# Fitting a nanobody to a polysaccharide biosynthesis domain

The target, a polysaccharide biosynthesis domain-containing protein, offers a site where a short strand and aromatic side chains lie among acidic and basic residues. A binder has to cover greasy surface while leaving polar groups with partners or access to water.

Target sequence: MDPKFLKLTKLDEKIYSTFRETFKELDIKLLKPDDLKSDEAKETWRPFCNQFEGLIEDFNYGTLLRLDCEKDYTEENTIFATRVQFFAVEIARNREGYNNTVFMSKSSKS

Starting nanobody: QVQLQESGGGLVQAGGSLRLSCAASGTILSGAAMGWYRQAPGKEREFVAAIDFDGATIYADSVKGRFTISRDNAKNTVYLQMNSLKPEDTAVYYCAVWRISPSSNDLEYYWGQGTQVTVSS

This is the structural model for those sequences.
Amino acid sequence: MDPKFLKLTKLDEKIYSTFRETFKELDIKLLKPDDLKSDEAKETWRPFCNQFEGLIEDFNYGTLLRLDCEKDYTEENTIFATRVQFFAVEIARNREGYNNTVFMSKSSKS
Amino acid sequence: QVQLQESGGGLVQAGGSLRLSCAASGTILSGAAMGWYRQAPGKEREFVAAIDFDGATIYADSVKGRFTISRDNAKNTVYLQMNSLKPEDTAVYYCAVWRISPSSNDLEYYWGQGTQVTVSS
Repeated sequence: MDPKFLKLTKLDEKIYSTFRETFKELDIKLLKPDDLKSDEAKETWRPFCNQFEGLIEDFNYGTLLRLDCEKDYTEENTIFATRVQFFAVEIARNREGYNNTVFMSKSSKS
Repeated sequence: QVQLQESGGGLVQAGGSLRLSCAASGTILSGAAMGWYRQAPGKEREFVAAIDFDGATIYADSVKGRFTISRDNAKNTVYLQMNSLKPEDTAVYYCAVWRISPSSNDLEYYWGQGTQVTVSS
């Protein structure tokens, strides 16, 4: 299935619109660890993720998120992220055409 | 709070195999990644393997091709199959799940009590 039509959550539209409103220029093709883990990034990500408490199951538990969307899961290409961070990045990757070549590696309905 | 209990450790000859289990209780973790770390005497705890909610896996380079992580969400359990064991694999093995604190945004690990694996030469 074309990644642009994948639904990852019941809230995909809300997650995506809020994500790109908040992170207008974040490069999701190749994430840097500091994009998620710097003190500056955490100050933006924290309120973003917290708005989904009670809406996304296990919203603040850790998941595996690929840094480079064109590579597979390896220790070097993976960062621990919240479930909300994972959905935000992967929904955006799917819709913006970045997952066409690695299409099934991480996608699932939650 | 989540509680993690490891089992399956023991003494094994080099080249042998062991299968570790980690049962989680106290909450359902089907949406979370789970993993294994290990700590040898006098060394820092180091990453071994992790498996995500949808089955994606990562491994430390030192165990690739020898260790396999898997999970059974119906039993809320994660496994580590360890093949071709070497004396360097001797350590206490810890199961882990982690979360990111909503208030501090810091990574917080929930650990089991550990299970000893000893590989004799």

All structures here are computed, as is every verdict on whether binding rises, falls or holds. Residues are numbered sequentially along each chain, not by an antibody scheme. Each step edits the parent, the best design so far, and its edits carry forward only if it becomes the new parent.

## CDR3 and CDR2 at the edges of the site

Q: What affinity change is expected from aspartate in place of Asn105 in CDR3?

A: None to speak of, so the parent stays. The aspartate keeps contact with target Lys42 and adds a salt bridge to target Arg46, but binder Asp106 loses its bridge to Lys42. One ion pair seems simply to replace another.

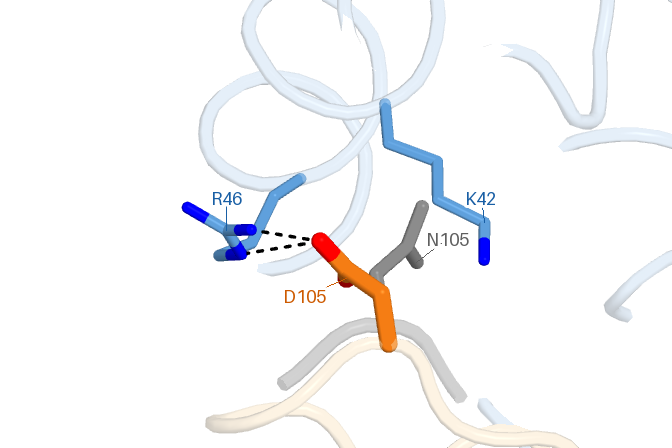
Aspartate in place of Asn105 near target Lys42 and Arg46, with the old side chain gray, the new one orange and target residues blue. Only one of the repeated predictions is pictured each time, with dashes for its possible hydrogen bonds; the text follows the consensus of the predictions, so the two can differ.

Q: Would leucine in place of Asp52 in CDR2 bind less well than the parent?

A: Yes, far less well, by prediction. Asp52 hydrogen-bonds to the backbone of target Leu64 and pairs with target Lys106. Leucine can do neither, which may be why the model finds no reliable way to dock this variant.

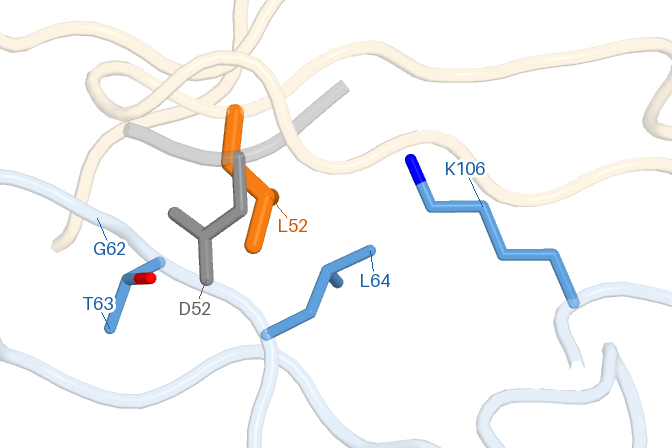
Leucine in place of Asp52, with target Thr63, Leu64 and Lys106.

Q: Is aspartate in place of Ile58 in CDR2 likely to gain or lose affinity?

A: It is likely to lose a great deal. Ile58 rests against target Leu64, Tyr73, Thr74, Glu75 and Thr78, while the variant settles into no convincing arrangement. Burying a carboxylate on this largely nonpolar patch, beside a glutamate, is probably costly.

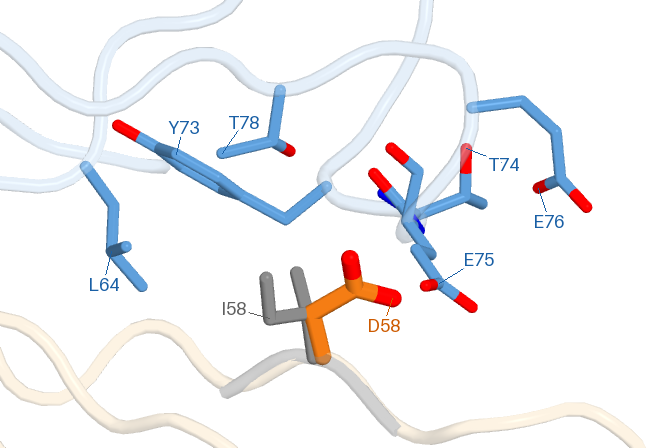
Aspartate in place of Ile58, laid onto the parent's pose, with target Leu64, Tyr73 and Glu75.

Q: Do tyrosine in place of Asp54 in CDR2 and phenylalanine in place of Tyr110 in CDR3 improve the fit?

A: No, predicted binding is about the same, and the parent stands. Position 54 gives up target Lys106 and finds no stable partner. Phe110 still meets target Tyr61, suggesting that the lost hydroxyl contributes little.

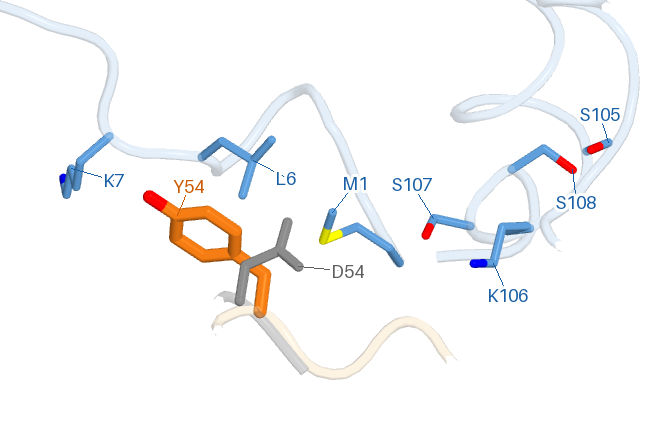
Tyrosine in place of Asp54, with target Ser105, Lys106 and Ser107.

## Around target Phe80 and Tyr61

Q: What would you anticipate from tyrosine in place of Leu29 in CDR1, with serine in place of Trp98 and methionine in place of Leu107 in CDR3?

A: A decline in predicted binding. Tyr29 leaves target Tyr61 and only grazes target Asp58. Met107 still covers target Phe80, but Ser98 no longer reaches it, though its backbone bond to target Gly62 survives. Either lost aromatic contact could be responsible.

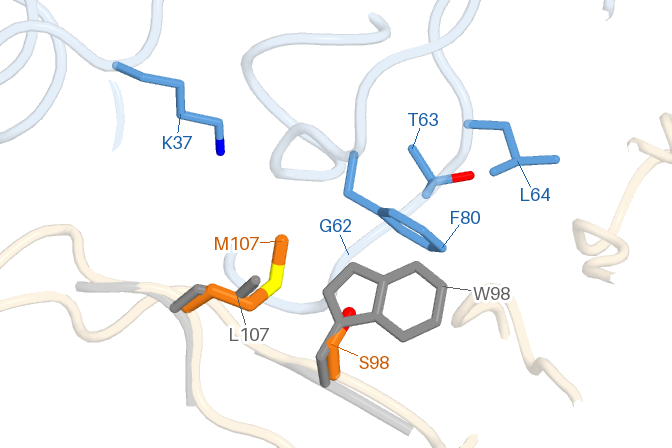
Serine in place of Trp98 and methionine in place of Leu107, with target Gly62 and Phe80.

Q: What is the expected affinity change with leucine in place of Trp98?

A: An increase, and this becomes the parent. Like tryptophan, leucine touches target Phe80 and keeps the backbone bond to target Gly62. Binder Ala33 now reaches Phe80 too, and binder Phe53 meets target Arg83. A smaller hydrophobic side chain may let the neighbouring loops settle closer.

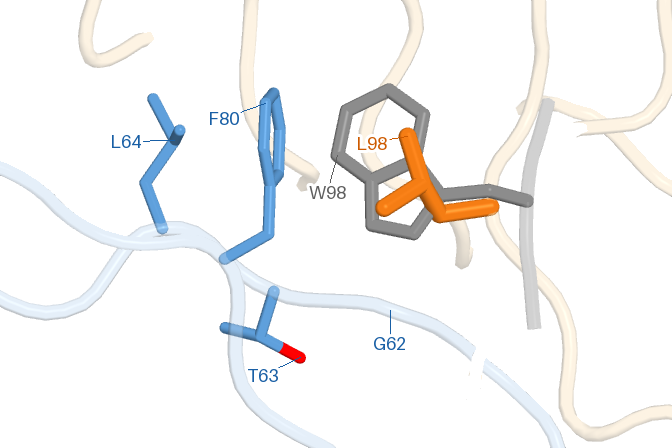
Leucine in place of Trp98, with target Gly62 and Phe80.

Q: Would proline in place of Tyr109 in CDR3 weaken binding?

A: Yes, in the model it does. Tyr109 only brushes target Phe80, and proline makes no lasting contact, yet binder Ala33 also loses target Thr63 and Phe80. The tyrosine may help by supporting the loops.

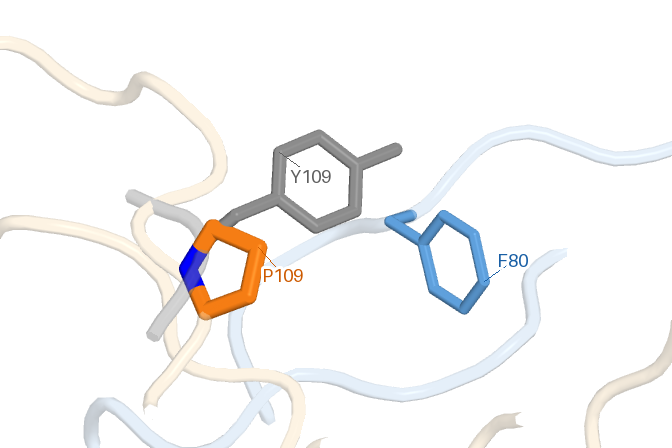
Proline in place of Tyr109, with target Phe80.

Q: Is affinity likely to rise or fall with lysine in place of Arg99 and asparagine in place of both Asp106 and Tyr109, all in CDR3?

A: It is likely to fall. Lys99 still lies against target Tyr61, but Asn106 exchanges salt bridges with target Lys42 and Arg46 for a hydrogen bond to Lys42. Asn109 loses its light touch on target Phe80. The lost charge and the lost ring are both plausible causes.

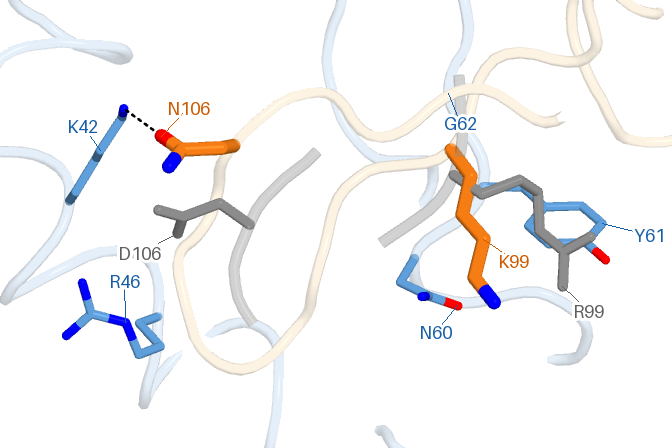
Lysine in place of Arg99 and asparagine in place of Asp106, with target Lys42, Arg46 and Tyr61.

Q: Do lysine in place of Ile58 and asparagine in place of Tyr109 improve complementarity?

A: No, predicted binding worsens sharply. The nanobody shifts, with Lys58 leaving target Tyr73 and Thr74 and hydrogen-bonding to the backbone of target Thr78. Asn109 again has no stable partner. Together with the aspartate result, this suggests that position 58 dislikes either charge, although the second edit may share the blame.

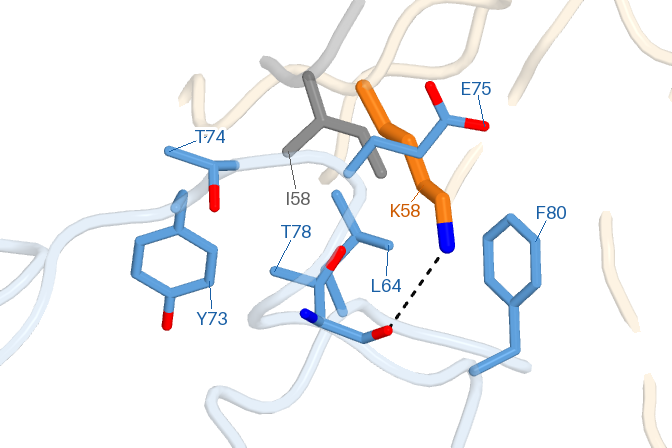
Lysine in place of Ile58, with target Leu64, Glu75 and Thr78.

## CDR1 and CDR2 along the target strand

Q: What would you anticipate from arginine in place of Gly31 and leucine in place of Ala33 in CDR1, with arginine in place of Asp54?

A: A predicted improvement, and all three carry forward. Arg31 keeps glycine's backbone bond to target Arg83 and adds salt bridges to target Glu57 and Asp58. Leu33 loses a backbone bond to target Gly62 but spreads over Gly62, Thr63, Leu64 and Phe80. Arg54 leaves target Lys106 to hydrogen-bond with target Tyr73 and the Leu64 backbone. No single edit can claim the gain.

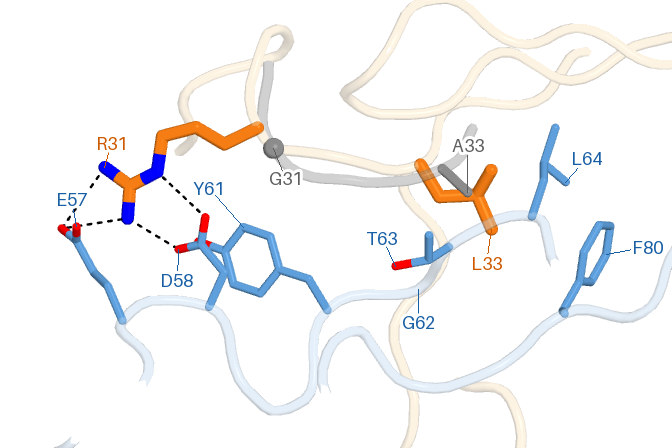
Leucine in place of Ala33 and arginine in place of Gly31, with target Glu57, Asp58, Leu64 and Phe80.

Q: What affinity change is expected from asparagine in place of Ala32 in CDR1 and valine in place of Ile58?

A: An increase, making this the parent. Asn32 sits against target Tyr61, which alanine only skims. Val58 drops target Tyr73 but keeps Leu64, Thr74 and Thr78, while binder framework residue Phe47 moves from target Glu75 to Phe80. Valine preserves the nonpolar contact with less bulk, though either edit could drive the gain.

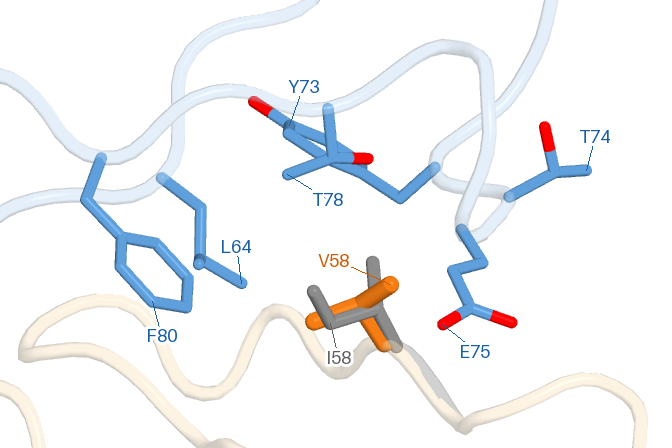
Valine in place of Ile58, with target Leu64, Thr74 and Thr78.

Q: Would tyrosine in place of Arg31, with glycine in place of both Ser104 and Asp106 in CDR3, bind less well than the parent?

A: Yes, it is predicted to. Tyr31 retains target Tyr61 but loses the salt bridges to target Glu57 and Asp58. Neither glycine holds the target, so Asp106's bridge to target Lys42 goes too. Lost ion pairs and a floppier loop could both contribute.

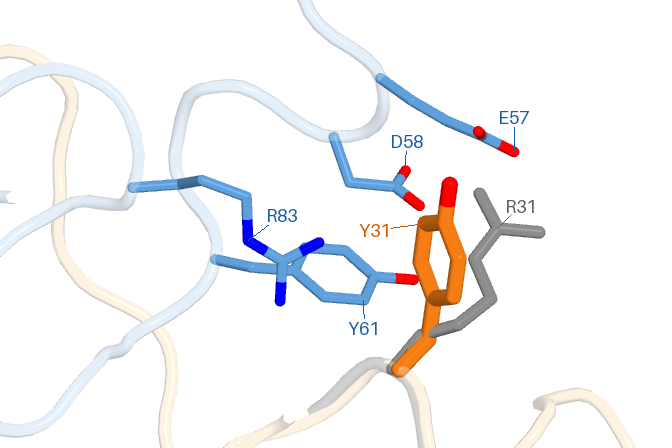
Tyrosine in place of Arg31, with target Glu57, Asp58 and Tyr61.

Q: Are leucine in place of Arg54 and isoleucine in place of Thr57, both in CDR2, likely to gain or lose affinity?

A: Likely neither, so the parent remains. Leu54 keeps contact with target Phe86 but gives up both of arginine's hydrogen bonds, which therefore look dispensable. Position 57 stays at the fringe of target Leu64 and Tyr73.

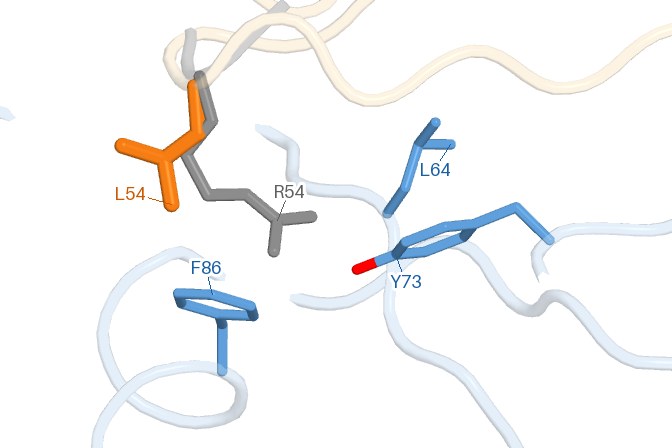
Leucine in place of Arg54, with target Leu64, Tyr73 and Phe86.

## CDR2 and its neighbours

Q: Do glutamine in place of Leu33, isoleucine in place of Phe53 in CDR2 and tryptophan in place of Arg99 improve the fit?

A: No, computed binding is far worse. Gln33 keeps leucine's contacts and bonds to the target Thr63 backbone, but puts an amide on greasy surface. Ile53 loses target Thr63, Phe86 and Phe87, and Trp99 abandons target Tyr61 for Asn60. Binder Leu98 also loses its backbone bond to target Gly62, so the damage appears widely spread.

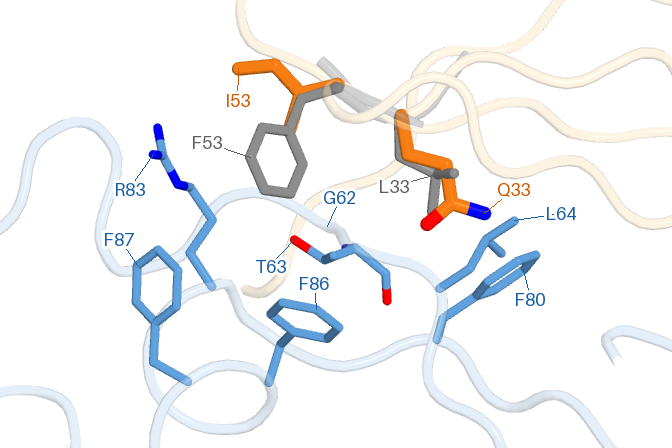
Glutamine in place of Leu33 and isoleucine in place of Phe53, with target Phe80, Phe86 and Phe87.

Q: If you tried arginine in place of Tyr59 in CDR2, what would you anticipate?

A: Essentially no predicted change, and the parent is kept. Both side chains only graze target Glu75, and the added charge finds no salt bridge.

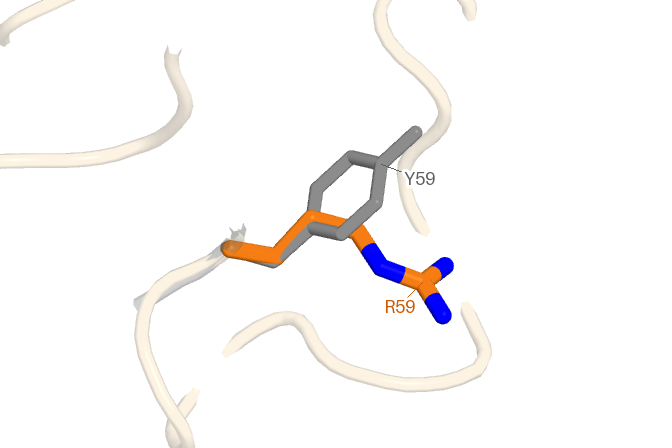
Arginine in place of Tyr59, with no target residue close enough to draw.

Q: What is the expected affinity change with phenylalanine in place of Tyr59?

A: Nothing of note, so tyrosine stays. Contact with target Glu75 remains marginal without the hydroxyl, as suits a position at the margin of the interface.

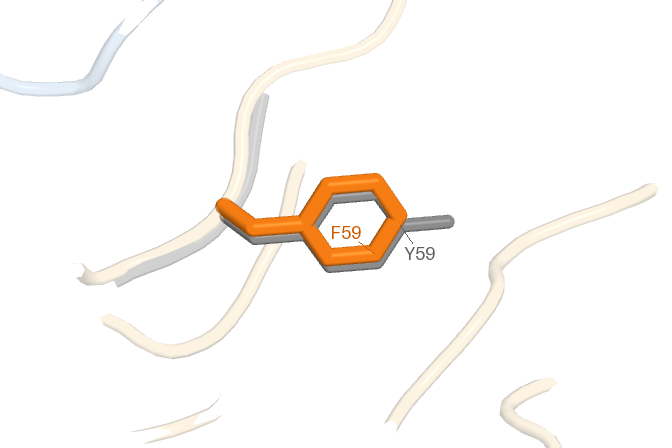
Phenylalanine in place of Tyr59, with no target residue close enough to draw.

Q: Would alanine in place of both Asn32 and Leu33, with asparagine in place of Arg54, bind less well than the parent?

A: Yes, the prediction is weaker. Ala32 still touches target Tyr61, and Ala33 regains the backbone bond to target Gly62 but loses Leu64. Asn54 forfeits arginine's hydrogen bonds and scarcely reaches target Phe86. Since leucine at 54 manages without those bonds, reduced packing is the likelier explanation.

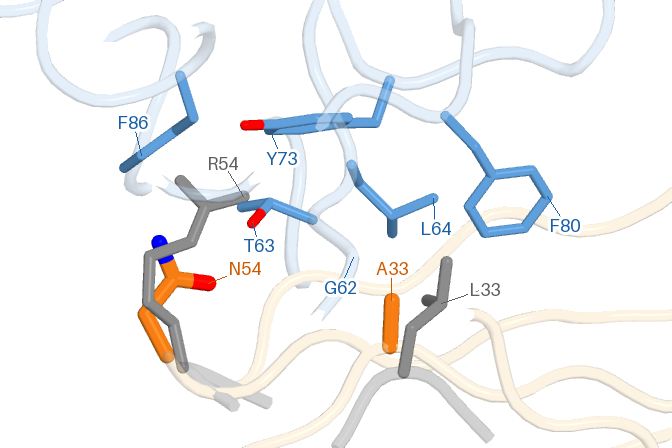
Alanine in place of Leu33 and asparagine in place of Arg54, with target Gly62, Leu64 and Phe86.

## What the target asks of a binder

The best design comes from step 11 and carries Arg31, Asn32, Leu33, Arg54, Val58 and Leu98. It is predicted to bind far better than the start, with a confidently modelled interface.

Final nanobody: QVQLQESGGGLVQAGGSLRLSCAASGTILSRNLMGWYRQAPGKEREFVAAIDFRGATVYADSVKGRFTISRDNAKNTVYLQMNSLKPEDTAVYYCAVLRISPSSNDLEYYWGQGTQVTVSS

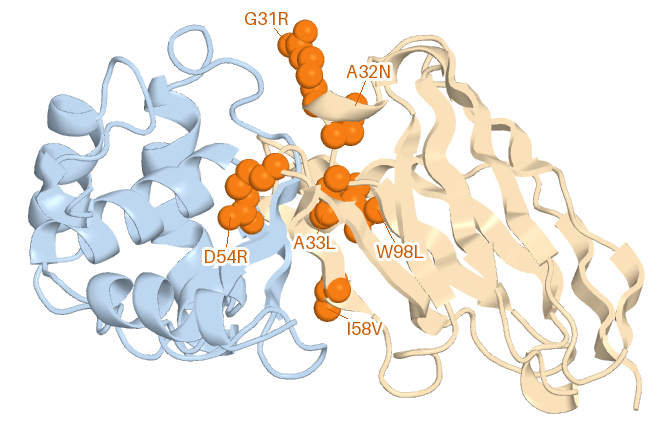
The final complex, with the target pale blue, the binder pale orange and side chains that differ from the start as orange spheres.

The predictions favor compact hydrophobic side chains at binder positions 33, 58 and 98, covering target Leu64 and Phe80, while the backbones of binder Leu98 and Ile100 pair with target Gly62 and Asn60. They also favor keeping binder Asp52 bonded to the Leu64 backbone.

Several other preferences rest on combined edits and are less certain. Binder Phe53 lies against target Phe86 and Phe87, and binder Asn32 and Arg99 meet target Tyr61. Binder Arg31 answers target Glu57 and Asp58, and binder Asp106 answers target Lys42. Positions 54, 57, 59, 105 and 110 tolerate some change.

The predictions argue against leucine at binder position 52, a charge at 58 and proline at 109, and more tentatively against shrinking 98 as far as serine.